# Tuning a minibinder against a Nevskiales PH domain-containing protein

The starting design was a 91-residue minibinder whose first helix lay against a helical stretch near the N-terminus of the target, a PH domain-containing protein from Nevskiales.

Target sequence: MLGRMAKSVKDGALAVGLRAYVNDKLKEYGEVLDCQIDTSKNTLSLRAQLRGDPQPVSATIKRYELEREDGEVYFSIKAVETSREWVTLLLNKLLIGRRFKIPSKVAGLL

Starting binder: SKELAQQFELIIELAYLNGGVLDFKASQYYDALKEAYEEEYGVSVDNLSEEEFFRLVIEEEAEYLSKKYGEPIEFDFYIENGYVYVKKVEN

A model of the two together, with the target as the first chain:
Amino acid sequence: MLGRMAKSVKDGALAVGLRAYVNDKLKEYGEVLDCQIDTSKNTLSLRAQLRGDPQPVSATIKRYELEREDGEVYFSIKAVETSREWVTLLLNKLLIGRRFKIPSKVAGLL
Amino acid sequence: SKELAQQFELIIELAYLNGGVLDFKASQYYDALKEAYEEEYGVSVDNLSEEEFFRLVIEEEAEYLSKKYGEPIEFDFYIENGYVYVKKVEN
Repeated sequence: MLGRMAKSVKDGALAVGLRAYVNDKLKEYGEVLDCQIDTSKNTLSLRAQLRGDPQPVSATIKRYELEREDGEVYFSIKAVETSREWVTLLLNKLLIGRRFKIPSKVAGLL
Repeated sequence: SKELAQQFELIIELAYLNGGVLDFKASQYYDALKEAYEEEYGVSVDNLSEEEFFRLVIEEEAEYLSKKYGEPIEFDFYIENGYVYVKKVEN
């Protein structure tokens, strides 16, 4: 109960949650194929398949913040970067200013 | 393993916290959850189908989360093409 949790446990669960969250925001434009989180390297990445484009786009979450409000902890994306400028603008528009809740136990490991 | 069972528990908690539908590959978690369950309770669940077993562990996690968050929590779920789809029941 030390609250210590293997980094792989936290990263794996957050990746599932983040993929689902981004999929919901992206659903009219495509889908998220893969999400990888490695908090030891401070890296969060996605691969997305956009409608009408056969080549998946890789995206990196360059900056995120943990926000605490009324006893809740939220993961808030602040900057996303991709190899295509218009995709970068789209993802930033869809994701910035939005947040999802995470368990406080997991937040303490970030 | 224990790590995958813990990961499953966190995934279910994330489904509660955020709503919407989460999905994960059943085969990634099934063996680890079954092993953890049988070790903890000293019983076999070999007589349960995959769907019956996931219902058992999701309902158990819902009960734990209900106590943790102080409100009734239930999940709908289904298995399709090897993936488990989970969503918090809304009132």

Binder E3 hydrogen-bonded to target S8, and Q7 to that residue's backbone. Binder Q6, L10, I11 and L14 covered a mostly nonpolar surface that included target M5, V9, A13 and V16. On the binder's first strand, D23 formed a salt bridge with target R19. All structures and binding effects here came from a prediction model, and none were measured in a lab.

## Trial 1: Q6->K/L14->A

Binder Q6 rested on target V9, and binder L14 on target A13. With both changed, predicted engagement faded sharply, and the model could not place the binder reliably. Alanine may have left a gap, or lysine's charge may have been unwelcome beside a nonpolar patch.

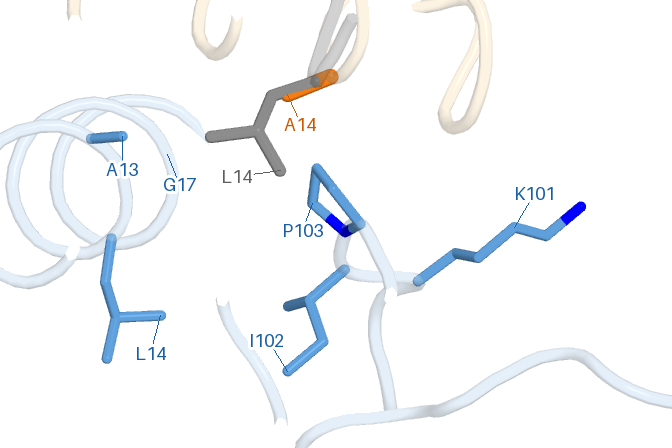
L14->A near target A13, L14 and G17, with the old side chain gray, the new one orange and target residues blue. Each close-up shows one of several predicted models, with close polar atoms joined by dashes; the text counts only contacts that most of the models share.

## Trial 2: L10->G/L22->M

Binder L10 lay against target M5 and A13, while L22 grazed target V16, G17 and A20. The modelled interface was less stable than the starting one, with no dependable binding geometry. Glycine removes the side chain and loosens helices, making it the likelier culprit, although methionine was not tested separately.

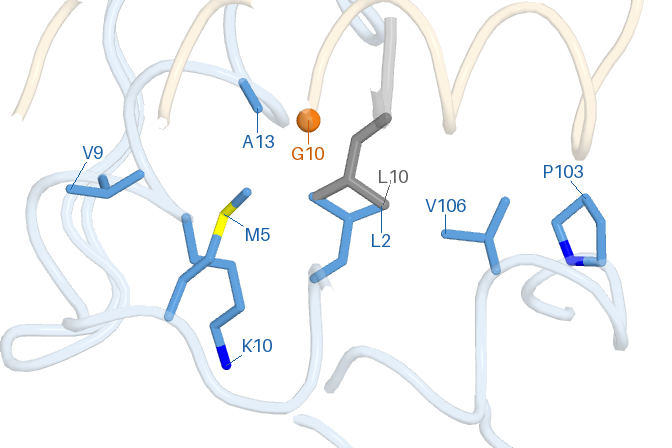
L10->G near target M5, V9 and A13.

## Trial 3: L10->Q/I11->Y

These binder neighbors shared target A13, with L10 also reaching M5 and I11 reaching V16. The pair seemed to hurt predicted binding badly, and the docking became uncertain. A polar amide and a large aromatic ring probably suited this surface less well than the original aliphatic side chains.

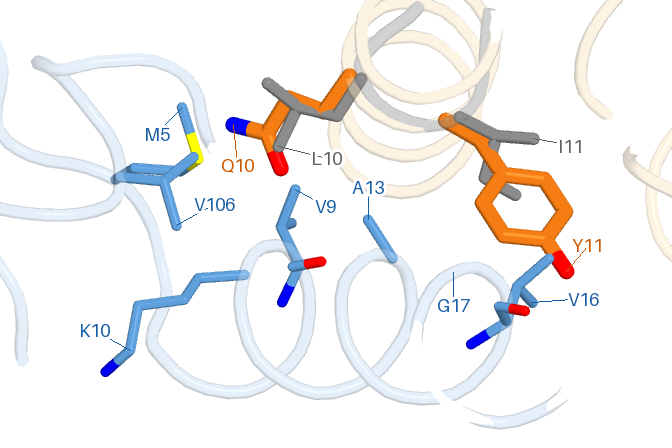
L10->Q/I11->Y laid onto the earlier design's pose, near target M5, A13 and V16.

## Trial 4: E3->N/Y29->D

Binder E3 hydrogen-bonded to target S8 and touched V9, while Y29, in the second helix, brushed target V16. The variant was predicted to be about on par with the starting design, which remained the best design so far.

N3 kept only the V9 contact, D29 made no lasting contact, and the binder shifted. Its Q6 moved from target V9 to M5, L10 reached target K10, L14 reached target F100, and Q7 lost its backbone hydrogen bond. The new packing may have offset the losses.

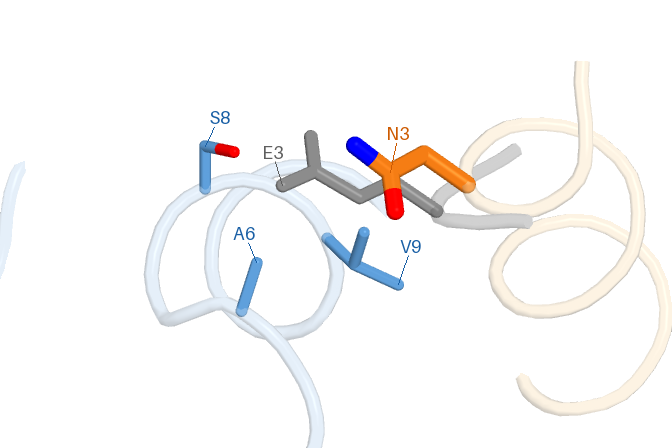
E3->N near target A6, S8 and V9.

## Trial 5: Q6->Y/I11->W

Binder Q6 sat on target V9, and I11 on target A13 and V16. By the model's reckoning, this variant was a much weaker binder than the best design so far. No trustworthy complex emerged, perhaps because the bulky rings kept the two helices from sitting close together.

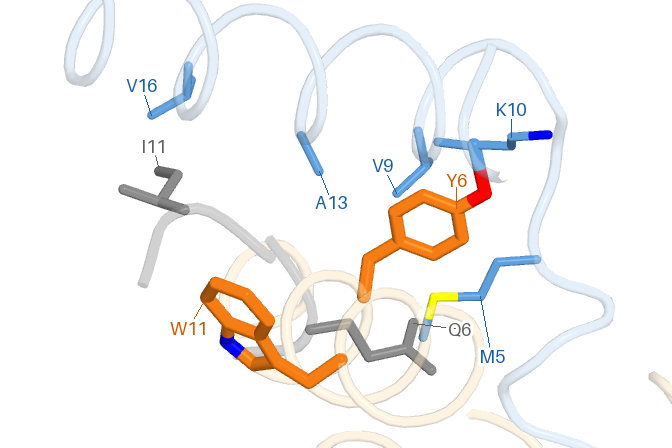
Q6->Y/I11->W near target V9, A13 and V16.

## Trial 6: Q6->K/Y29->R

Binder Q6 contacted target V9, and Y29 only skimmed target V16. Predicted engagement fell steeply, leaving the binder's position unresolved. Both changes added positive charge near a target helix carrying K10 and R19, so repulsion was plausible. Q6->K had now appeared in two large losses, though never alone.

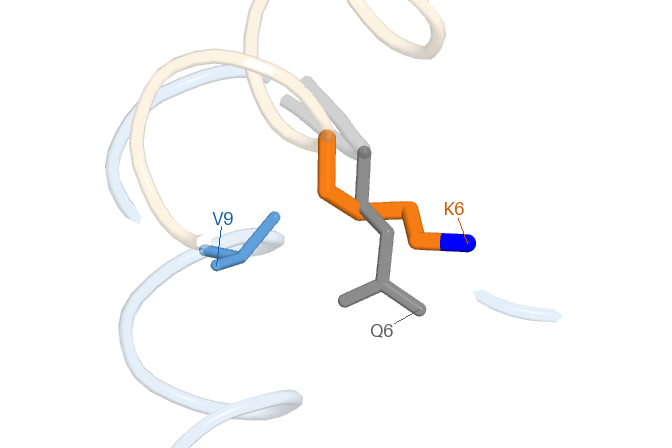
Q6->K beside target V9.

## Trial 7: Q7->S/I11->W

Binder Q7 hydrogen-bonded to the backbone of target S8 and lay over G12 and A13, while I11 covered target A13 and V16. The modelled interface was far less stable, and no clear arrangement was found. Serine was probably too short for glutamine's hydrogen bond, and tryptophan may again have crowded the interface.

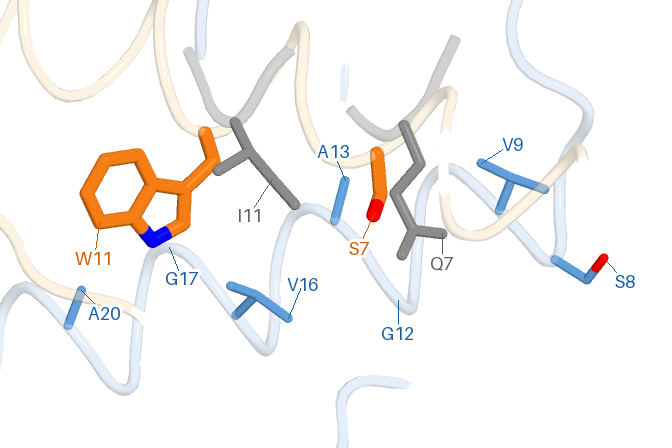
Q7->S/I11->W near target S8, G12, A13 and V16.

## Trial 8: N18->T

Binder N18, at the end of the first helix, had no consistent contact with the target. This single change seemed to help predicted binding greatly, and it was carried forward.

T18 lightly touched target V106, and binder L22 settled against target G17. Threonine's methyl group may have suited the nearby valine, or the helix end may have seated differently. These modest contacts did not fully explain so large a gain.

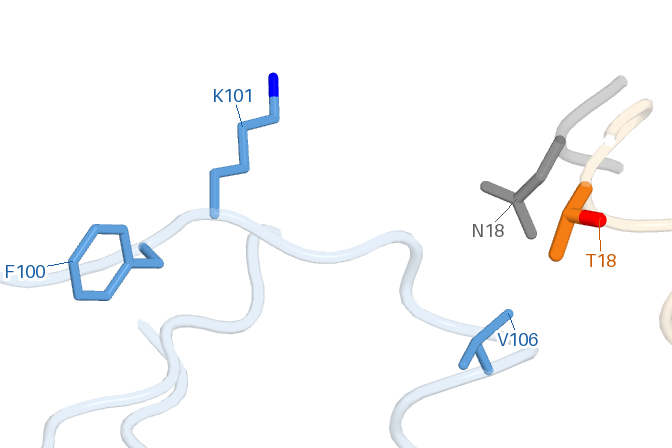
N18->T near target F100, K101 and V106.

## Trial 9: K68->Q

Binder K68, in the third helix, made no lasting contact with the target. The variant was predicted to bind about as well as the best design so far, and it was not kept.

Q68 grazed target M1, binder K88 came near the like-charged target K105, and binder Q7 lost contact with target A13. Position 68 was probably too peripheral for this change to matter.

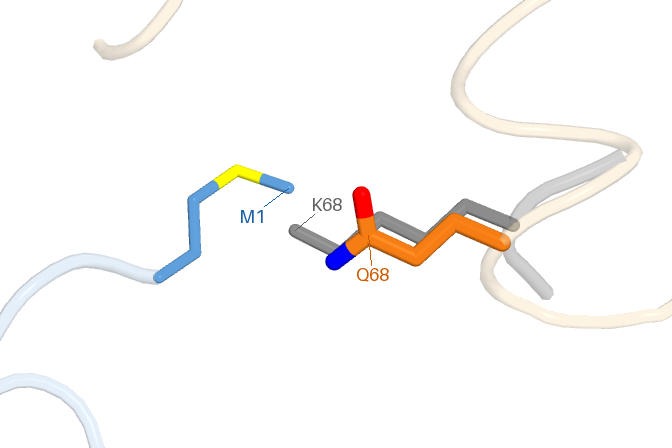
K68->Q near target M1.

## Trial 10: V43->E/V57->I

Binder V43, in a loop, and V57, in the third helix, both lay clear of the target. By the model's reckoning, binding was essentially unchanged, and neither change was retained. The new residues also stayed out of contact, which likely explained the indifference.

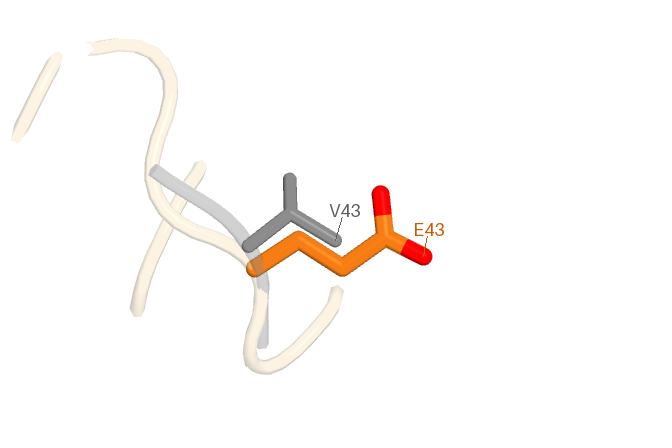
V43->E, with no target residue close enough to draw.

## Trial 11: Q7->Y/L17->Q

Binder Q7 held the backbone of target S8 and covered G12 and A13, while L17 leaned on target K105. Predicted engagement dropped heavily, and the model could not settle on a complex. Tyrosine probably could not reproduce the hydrogen bond in that space, and glutamine offered less nonpolar surface to the lysine's hydrocarbon stem.

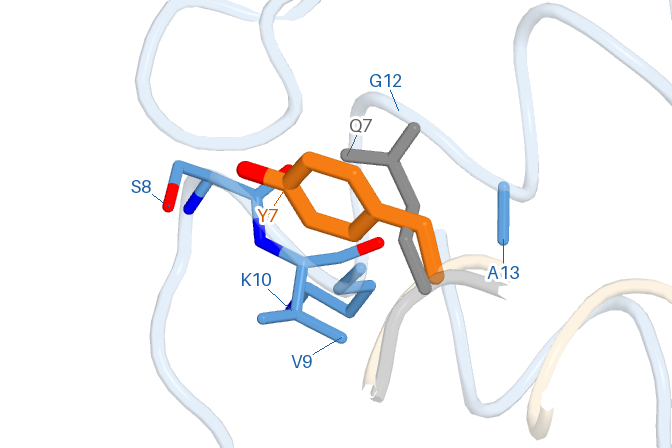
Q7->Y laid onto the earlier design's pose, near target S8, G12 and A13.

## Trial 12: Q7->Y/V21->L

Q7 had the same contacts as before, and binder V21, in the loop after the first helix, just reached target A20. The predicted interface was much less stable, with no reliable placement. The recurrence of Q7->Y cast suspicion on the tyrosine, although a contribution from leucine could not be excluded.

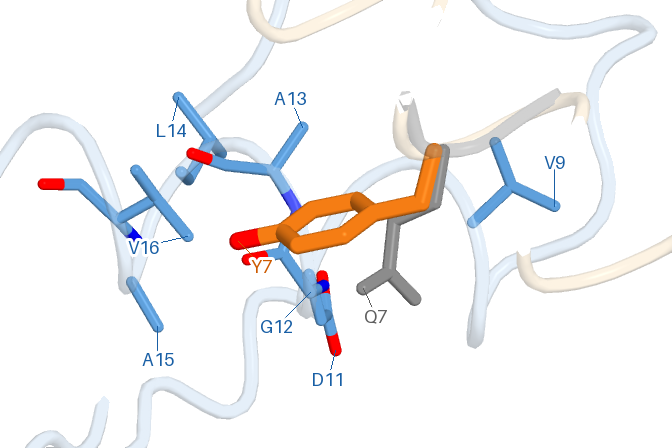
Q7->Y laid onto the earlier design's pose, near target V9, G12 and A13.

## Trial 13: Q7->V/L14->I

Alongside Q7's hold on target S8, G12 and A13, binder L14 now contacted target A13 and L109. These changes seemed to damage predicted binding severely, and the docking was again uncertain. Valine's side chain cannot hydrogen-bond, and both replacements branch close to the backbone, which may have disturbed the helix or its fit.

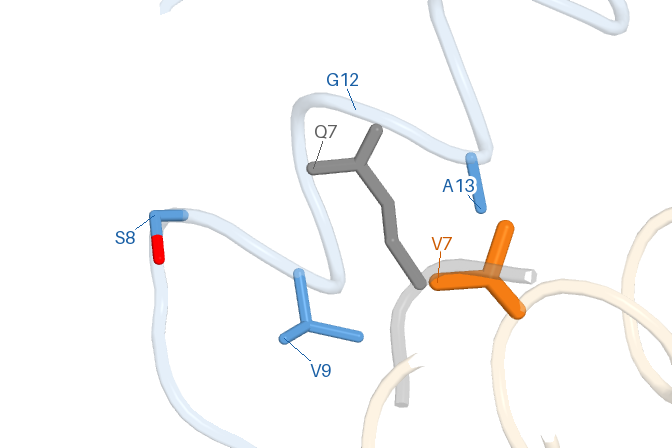
Q7->V near target S8, V9, G12 and A13.

## Trial 14: L22->I/L48->Y

Binder L22, on the first strand, covered target V16, G17 and A20, while L48 sat in a loop off the interface. The variant was predicted to bind better than the best design so far, and both changes were kept.

I22 retained only target A20, and Y48 stayed out of contact. Binder L14 gained target L14, while Q7 lost target A13. The contacts did not explain the gain well. Isoleucine's preference for strands may have helped, but neither change was isolated.

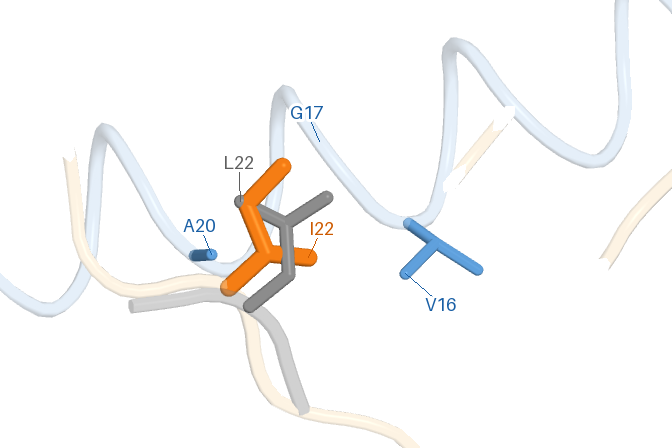
L22->I near target V16, G17 and A20.

## Trial 15: G20->H/V21->P

In the binder loop before the first strand, G20 made no regular contact and V21 brushed target A20. By the model's reckoning, this variant was a stronger binder, and it became the best design so far.

H20 lay against target Y21 and D24, while P21 still grazed target A20. Binder Q7 regained target A13, and I22 regained target V16. Histidine's polar ring plausibly suited an aromatic and acidic patch, and proline may have stiffened the loop. Their separate contributions were unknown.

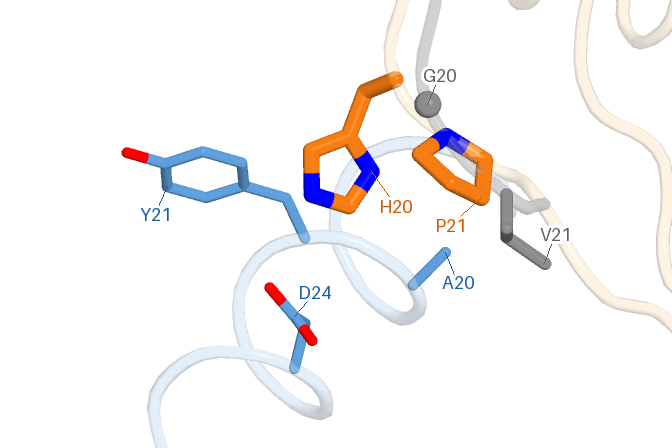
G20->H/V21->P near target A20, Y21 and D24.

## Trial 16: L10->V/L14->V

Binder L10 spanned target M5, A13 and L109, and binder L14 met target A13 and L14. Predicted engagement weakened greatly.

V10 kept only target A13, and V14 merely skimmed target L109. Binder L17 also lost target V106, and I22 lost target V16 and G17. Valine was apparently too short to fill these spaces, and the loosening seemed to spread along the interface.

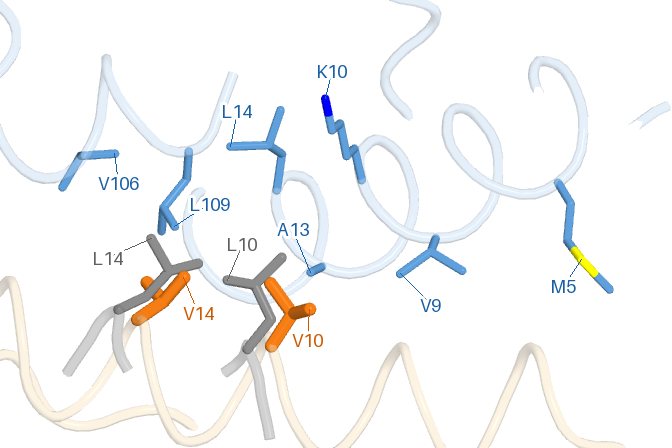
L10->V/L14->V near target M5, A13, L14 and L109.

## Trial 17: I11->L/H20->G

Binder I11 rested on target A13 and V16, and H20 on target Y21 and D24. The modelled interface was far less stable than in the best design so far.

L11 kept isoleucine's partners, but G20 lost histidine's. Binder L14 traded target L14 for L109, L17 lost target V106, and I22 lost target V16. Removing the ring was the most visible cause, though leucine's different shape may also have shifted the packing.

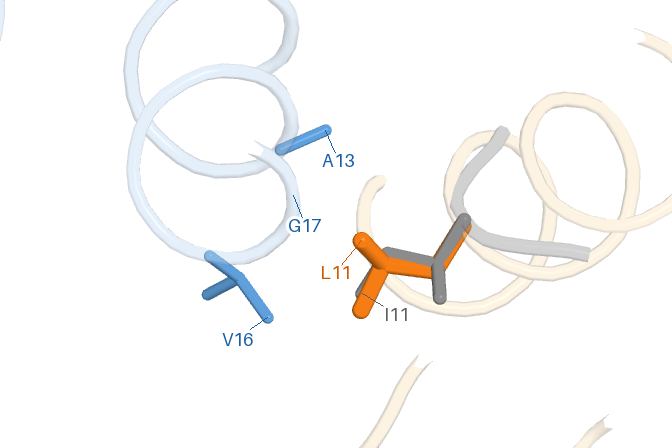
I11->L near target A13, V16 and G17.

## The final design and what the target favors

The best design came from trial 15 and carried N18->T/G20->H/V21->P/L22->I/L48->Y. It had a confidently modelled interface and was predicted to bind far better than the start.

Final binder: SKELAQQFELIIELAYLTGHPIDFKASQYYDALKEAYEEEYGVSVDNYSEEEFFRLVIEEEAEYLSKKYGEPIEFDFYIENGYVYVKKVEN

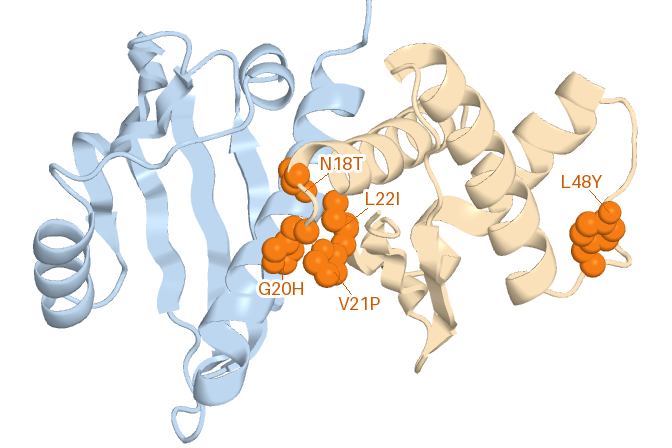
The final complex, with the target pale blue, the binder pale orange and side chains that differ from the start as orange spheres.

The predictions favored a closely fitted aliphatic core, with binder L10, I11 and L14 surrounding target A13, flanked by L17 on target K105 and V106. They also favored glutamine at binder position 7, where it could reach the backbone of target S8. Every variant that altered position 7, 10, 11 or 14 fared worse, although each carried two changes. Shorter side chains, bulky rings and added polarity in the core all looked best avoided, as did lysine or tyrosine at position 6.

The room for predicted improvement lay around the end of the first helix. Threonine at binder position 18 had the clearest support, followed by the histidine and proline pair at 20 and 21 and, less certainly, isoleucine at 22. Binder D23 kept its salt bridge to target R19 but was never varied. This target appeared to want that nonpolar core and its glutamine left intact, with the adjoining binder loop extending the interface toward target Y21 and D24.